Interface mutations in a nanobody designed against wheat peroxisome biogenesis protein 22

The site on peroxisome biogenesis protein 22 from Triticum posed a mixed chemical problem: a binder had to cover exposed aliphatic and aromatic side chains while accommodating nearby carboxylates, which are costly to bury without polar partners.

Target sequence: MWEELFQVTCRLLGVILEETTPEELQNHVTVKPSVLEVLLEIAKICDVYLMEHVLDDESEEKVLSALSEAGLFTSGGLVREKVLFCSTEIGRTSFVRQLEPDWHIDSSPEIVHQLSVRLKRAVAW

Starting nanobody: QVQLVESGGGLVQPGGSLRLSCAASGIISRIYAMGWYRQAPGKQRELVARSFSGGTTKYADSVKGRFTISRDNDKSTVYLQMNSLKPEDTAVYYCNILYTSSKYGNLEDSWGQGTQVTVSS

Predicted structure:
């Protein structure tokens, strides 16, 4: 059943979040207001995975709290287990290659290039 | 350092059932996926079923509707329920895990030694 939904994987830094580096997430996490409404609607109808590299437990908790306060876990079809804290760009790429989502959205042009050989859509943001 | 132990393989008649299990042990911080691949003599290893964190499952077309992958959330264990077995399912079945050994470390994968499944009349 779930494997039949349109699948999207999406990086957090610079795409969903205002922050662009893992170090910033140690201090604050801000969901971009411009993308929140779209993300809430997409999460209801697609199989969505959100992913990012964080440096410590405090950063992970800040990210999860910010997403929760934005309503992603209560209003949408997103469960916390679909927010993945991968170790590096390599970890993010490896997971996406194995999941083979319909779309992957990333702020790294290099990752988008590497994935475009295998996916129907890899989009740089 | 992660060790995977498969069990449940064997000889079965066409139309029969088997349940494979795979238990992971060692230093595991996070599990991102666990699954089953198989390799028949003279063929390349192919995906059978994979369970991803977050609940997504993927199946090879040849096994959809007959095989079911599941996980024990309290243990690093994955199962493959194989029903309506056919001679074409004969292969060595390998467990695979995609994981990290430290909380924010590199993503790694590991493979089991394999368990033989033979479907023969």

All structures and outcomes were computed, with prediction rather than an assay deciding each comparison. Residues were numbered sequentially along each chain, not by an antibody scheme. Each nanobody mutant was made from and compared with the template, the best design so far, and its mutations were discarded unless stated otherwise.

1. Y104V and N106G, both in CDR3, gave a much lower predicted affinity than the starting template. Y104 had lain against target V54, L55 and D56, hydrogen-bonding to the D56 and D57 backbone and the D57 and E60 side chains, whereas N106 had only grazed target S87 and T88. The mutant could not be placed reliably, plausibly because valine lacked the tyrosine's reach, although glycine may also have loosened the loop.

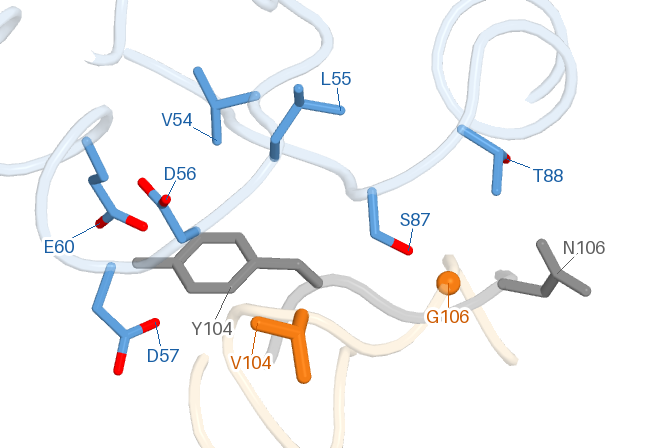
Y104V and N106G near target V54, D57, E60 and S87, with old side chains gray, new ones orange and target residues blue. Throughout, dashed lines are the polar contacts of just the one model drawn; some don't hold up in repeat predictions, and the text doesn't count them.

2. Once S53I and K58R in CDR2 and L98V in CDR3 were introduced, the modelled interaction strengthened, and this mutant became the template. K58 had hydrogen-bonded to target Q7 and the L99 backbone; R58 instead formed a salt bridge with target D102. I53 kept a backbone hydrogen bond to target Y49, and V98 still rested on target Q98. The nanobody shifted, and its K103 replaced R30 as the partner of target E60. Arginine plausibly suited the acidic surface, but no mutation was isolated.

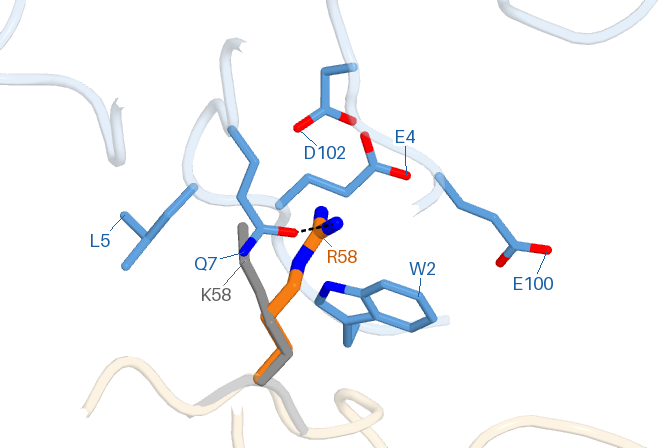
K58R near target Q7, E100 and D102, with the old binder superposed on the new pose.

3. The predicted effect of F52H and G54E in CDR2, with Y104D, was much weaker binding. F52 had covered target Q7 and L99, G54 had lain near target E81 and K82, and Y104 had hydrogen-bonded to target D57 and E60. No dependable pose emerged. Both new carboxylates may have been repelled by the target's own.

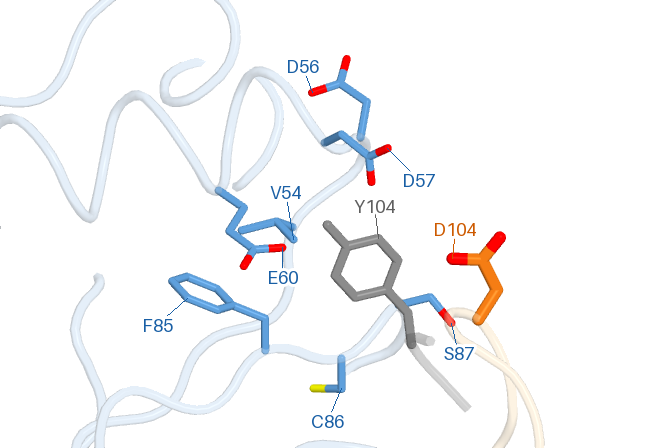
Y104D near target D56, D57 and E60, with the mutant superposed on the earlier pose.

4. The F52I, T56S, Y104G mutant had a lower computed affinity than the template. In CDR2, I52 met target Y49 instead of Q7 and L99, while S56 kept hydrogen bonds to target D47 and K82 and added one to Y49. G104 retained only a backbone bond to target S87. Losing the tyrosine's packing, from target V54 across to F85 and C86, probably contributed.

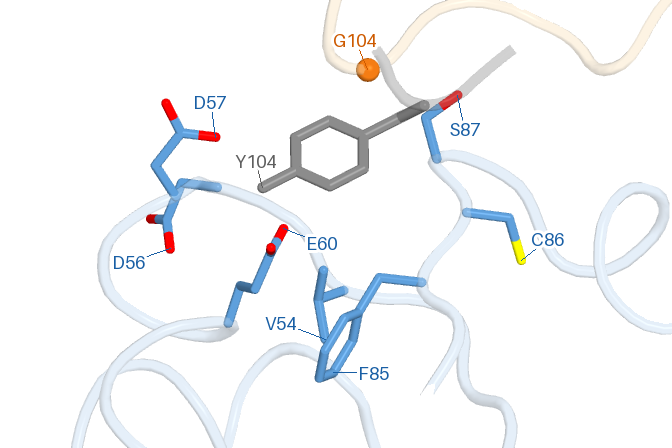
Y104G near target V54, F85, C86 and S87.

5. With T56D and the CDR3 mutation L107F, the predicted interaction weakened greatly. T56 had hydrogen-bonded to target D47 and K82, and L107 had sat against the target helix bearing S94, F95 and Q98. The mutant's placement was uncertain; repulsion from target D47 and crowding at the helix were both possible causes.

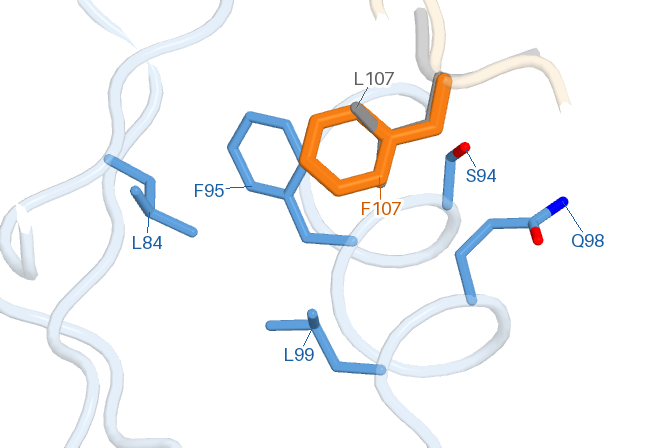
L107F near target S94, F95 and Q98.

6. G54M, Y104F and D109A were predicted to weaken binding. M54 reached target V79, E81 and K82, where glycine had made little contact, while the neighboring I53 lost its backbone bond to target Y49. F104 packed broadly but lacked the hydroxyl that had bonded to target D57 and E60, perhaps leaving a ring poorly matched to those acids. Position 109 in CDR3 only brushed target Q98 with either side chain.

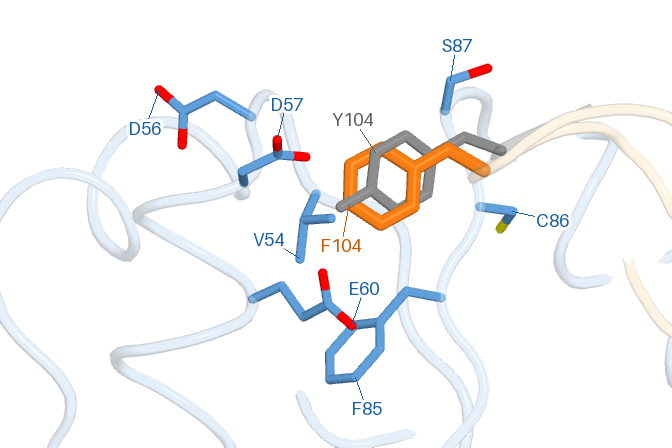
Y104F near target V54, D57, E60 and F85.

7. For F52V, N106F and L107Y, the expected affinity was far below the template's, and no reliable complex was obtained. Valine offered less surface than F52 had laid on target Q7 and L99. The new rings may also have been too bulky beside target G91, S94 and F95, where N106 had made slight contact and L107 had packed.

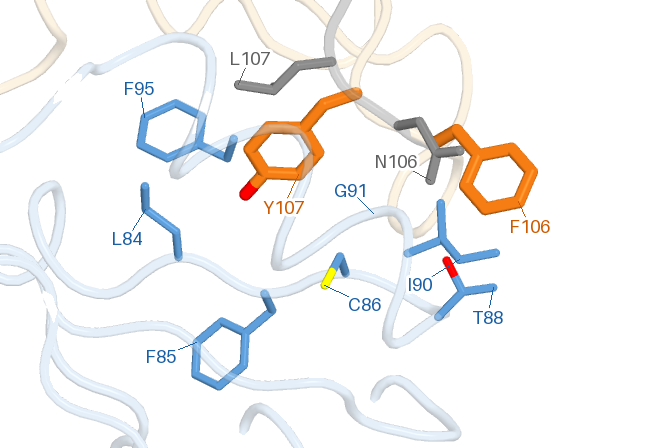
L107Y and N106F near target T88, I90, G91 and F95.

8. Once N106D was introduced alone, the computed interaction strengthened, and the mutation entered the template. N106 had skimmed target T88, I90, G91 and S94, and D106 made no persistent contact. Elsewhere, R50 gained a hydrogen bond to target Q98 and T56 one to target Y49, while R58 lost its salt bridge to target D102 and L107 its backbone bond to target S94. These exchanges did not clearly explain the gain.

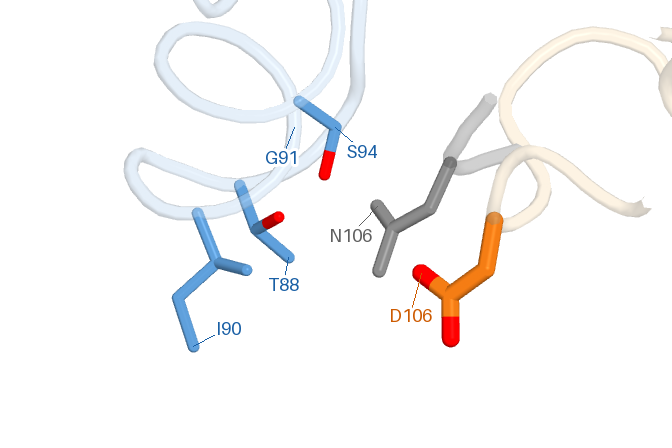
N106D near target T88, I90, G91 and S94.

9. The modelled effect of R58M, Y104T and L107H was much weaker binding, with no trustworthy pose. Methionine could not reproduce the salt bridge from R58 to target E100, threonine was probably too short to span target V54 and F85 as Y104 had, and histidine put a polar ring where L107 had met target S94 and F95.

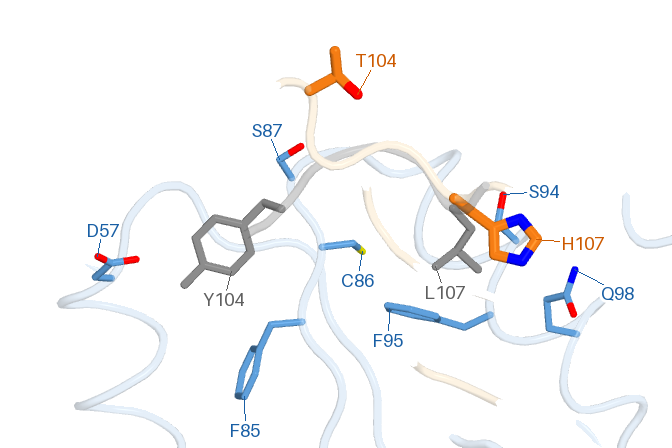
Y104T and L107H near target D57, F85, S94 and F95, with the mutant superposed on the earlier pose.

10. R50K and G54A in CDR2, with Y104K, gave a far lower predicted affinity. K50 kept the arginine's hydrogen bond to the target Q98 backbone but not to its side chain, and A54 settled against target K82. K104 held only a backbone bond to target S87, and the adjacent K103 lost its salt bridge to target E60. Added positive charge apparently did not substitute for packing, even beside acids.

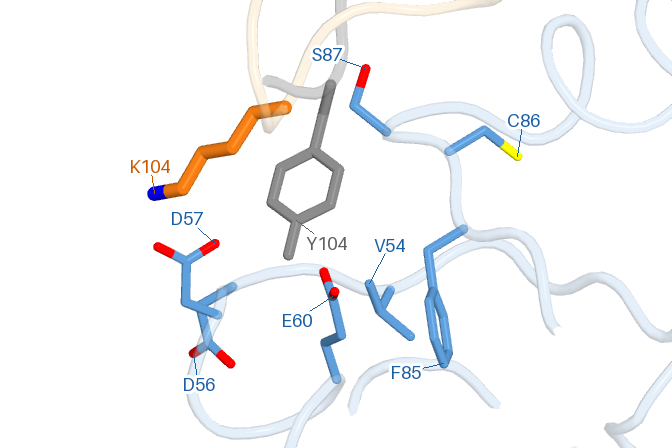
Y104K near target D56, D57, E60 and S87.

11. After R50Q and F52Y, the modelled interaction weakened sharply. R50 had hydrogen-bonded to target Q98, and F52 had nestled among target Y49, Q98 and L99. The mutant could not be positioned with confidence. Glutamine's shorter reach, or the cost of burying a new hydroxyl, may have been responsible.

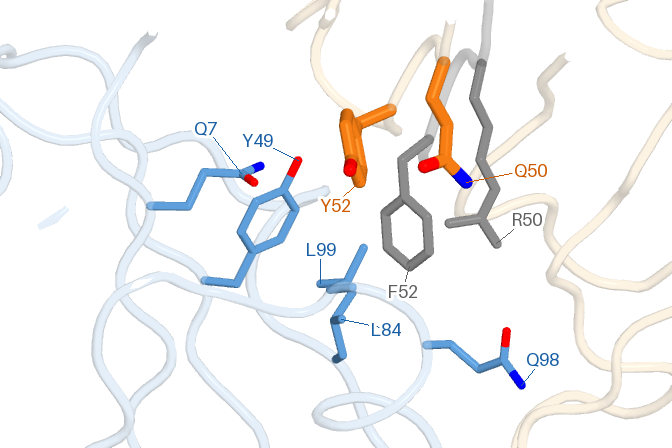
F52Y and R50Q near target Y49, Q98 and L99.

12. Y104L and L107P were predicted to strengthen binding, and both joined the template. In a shifted pose, L104 gave up the tyrosine's hydrogen bonds to target D57 and E60 but lay against V54, D56 and D57 and bonded through its backbone to S87. P107 kept the leucine's contacts with target S94 and F95 and added G91, while framework Y37 gained a hydrogen bond to target E100. Proline may have stiffened CDR3 in a shape that suited leucine, but their contributions were not separated.

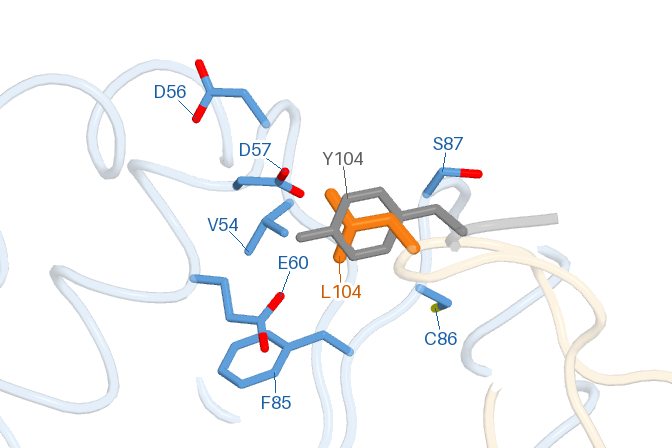
Y104L near target V54, D56, D57 and S87.

13. The V98S mutant's computed affinity was much lower than the template's. V98 had pressed against target Q98, which serine scarcely reached. Framework links from Y37 to target E100 and from K64 to target E4 also disappeared, suggesting that this small hydrophobic side chain helped seat the wider interface.

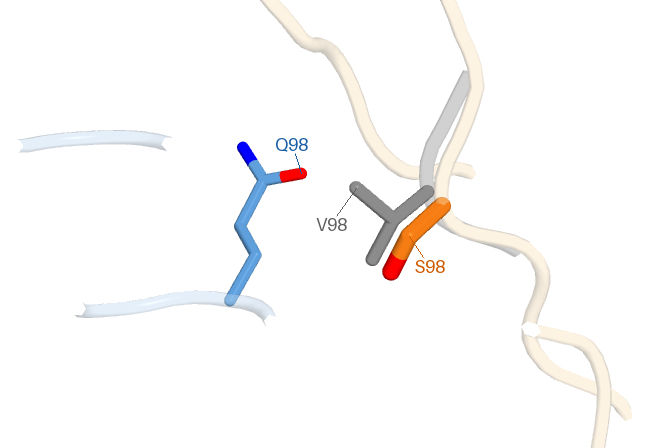
V98S beside target Q98.

14. With F52S, D106S and E108Y, the predicted interaction weakened greatly. S52 largely vacated the phenylalanine's place on target Q7, Y49 and L99. In this template D106 had hydrogen-bonded to the backbone and side chains of target S87 and T88, whereas S106 bonded only to T88. In CDR3, E108 had grazed target Q98, and Y108 found no steady partner. The losses at 52 and 106 seemed the likelier causes.

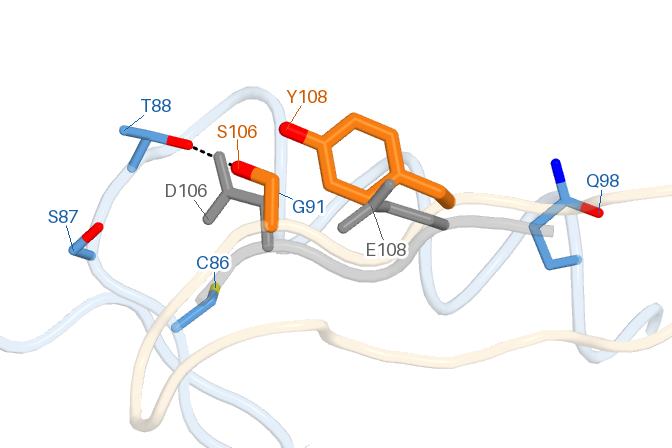
D106S and E108Y near target S87, T88, G91 and Q98.

15. The expected effect of Y59M in CDR2 was neither appreciably stronger nor weaker binding, and the template was retained. Y59 had only brushed target E4, and M59 made no lasting contact, consistent with a peripheral position.

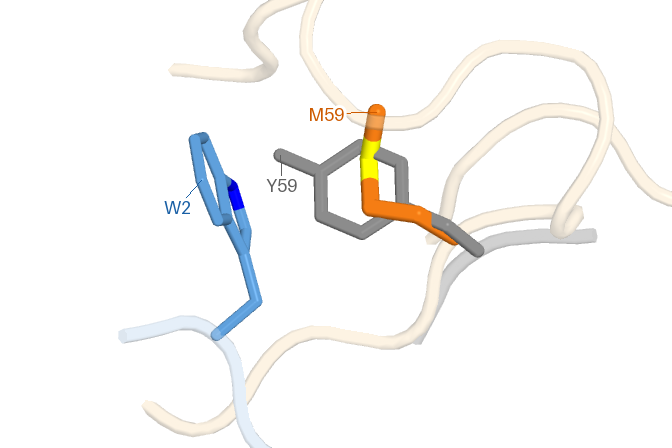
Y59M with target W2.

The best design carried S53I, K58R, L98V, Y104L, N106D and L107P. It was predicted to bind far better than the starting nanobody, through a confidently modelled interface.

Final nanobody: QVQLVESGGGLVQPGGSLRLSCAASGIISRIYAMGWYRQAPGKQRELVARSFIGGTTRYADSVKGRFTISRDNDKSTVYLQMNSLKPEDTAVYYCNIVYTSSKLGDPEDSWGQGTQVTVSS

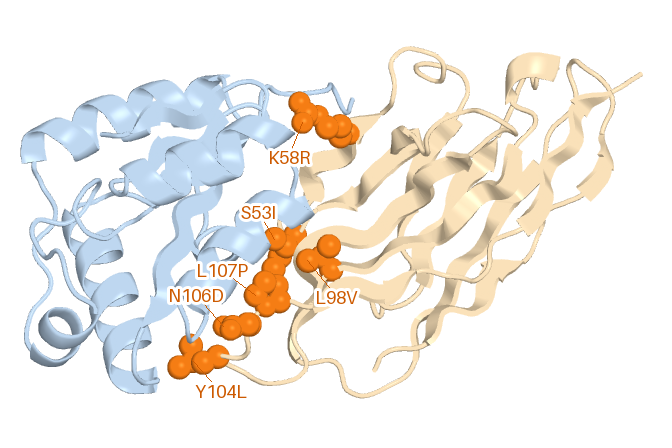
The final complex, with the target pale blue, the binder pale orange and side chains differing from the start shown as orange spheres.

Overall, the predictions favored nonpolar packing bordered by polar partners for the target's acids. The packing came from F52 on target Q7, Y49 and L99, I53 on target Y49 and E81, Y32 of CDR1 on target L84 and F95, and a small hydrophobic residue at 98 on target Q98. In CDR3, they favored leucine at 104 paired with proline at 107, and aspartate at 106, which ultimately bonded to target S87 and T88. Around these, R50 bonded to the target Q98 and L99 backbone, hydroxyls at 37 and 56 met target E100 and D47, and basic R58, K64 and K103 paired with target D102, E4 and D57.

The predictions disfavored serine at binder position 98 most directly. On the weaker evidence of combined mutations, they also disfavored replacing R50 or F52, enlarging G54, an acid at 56, short or charged residues at 104, and aromatic rings at 107.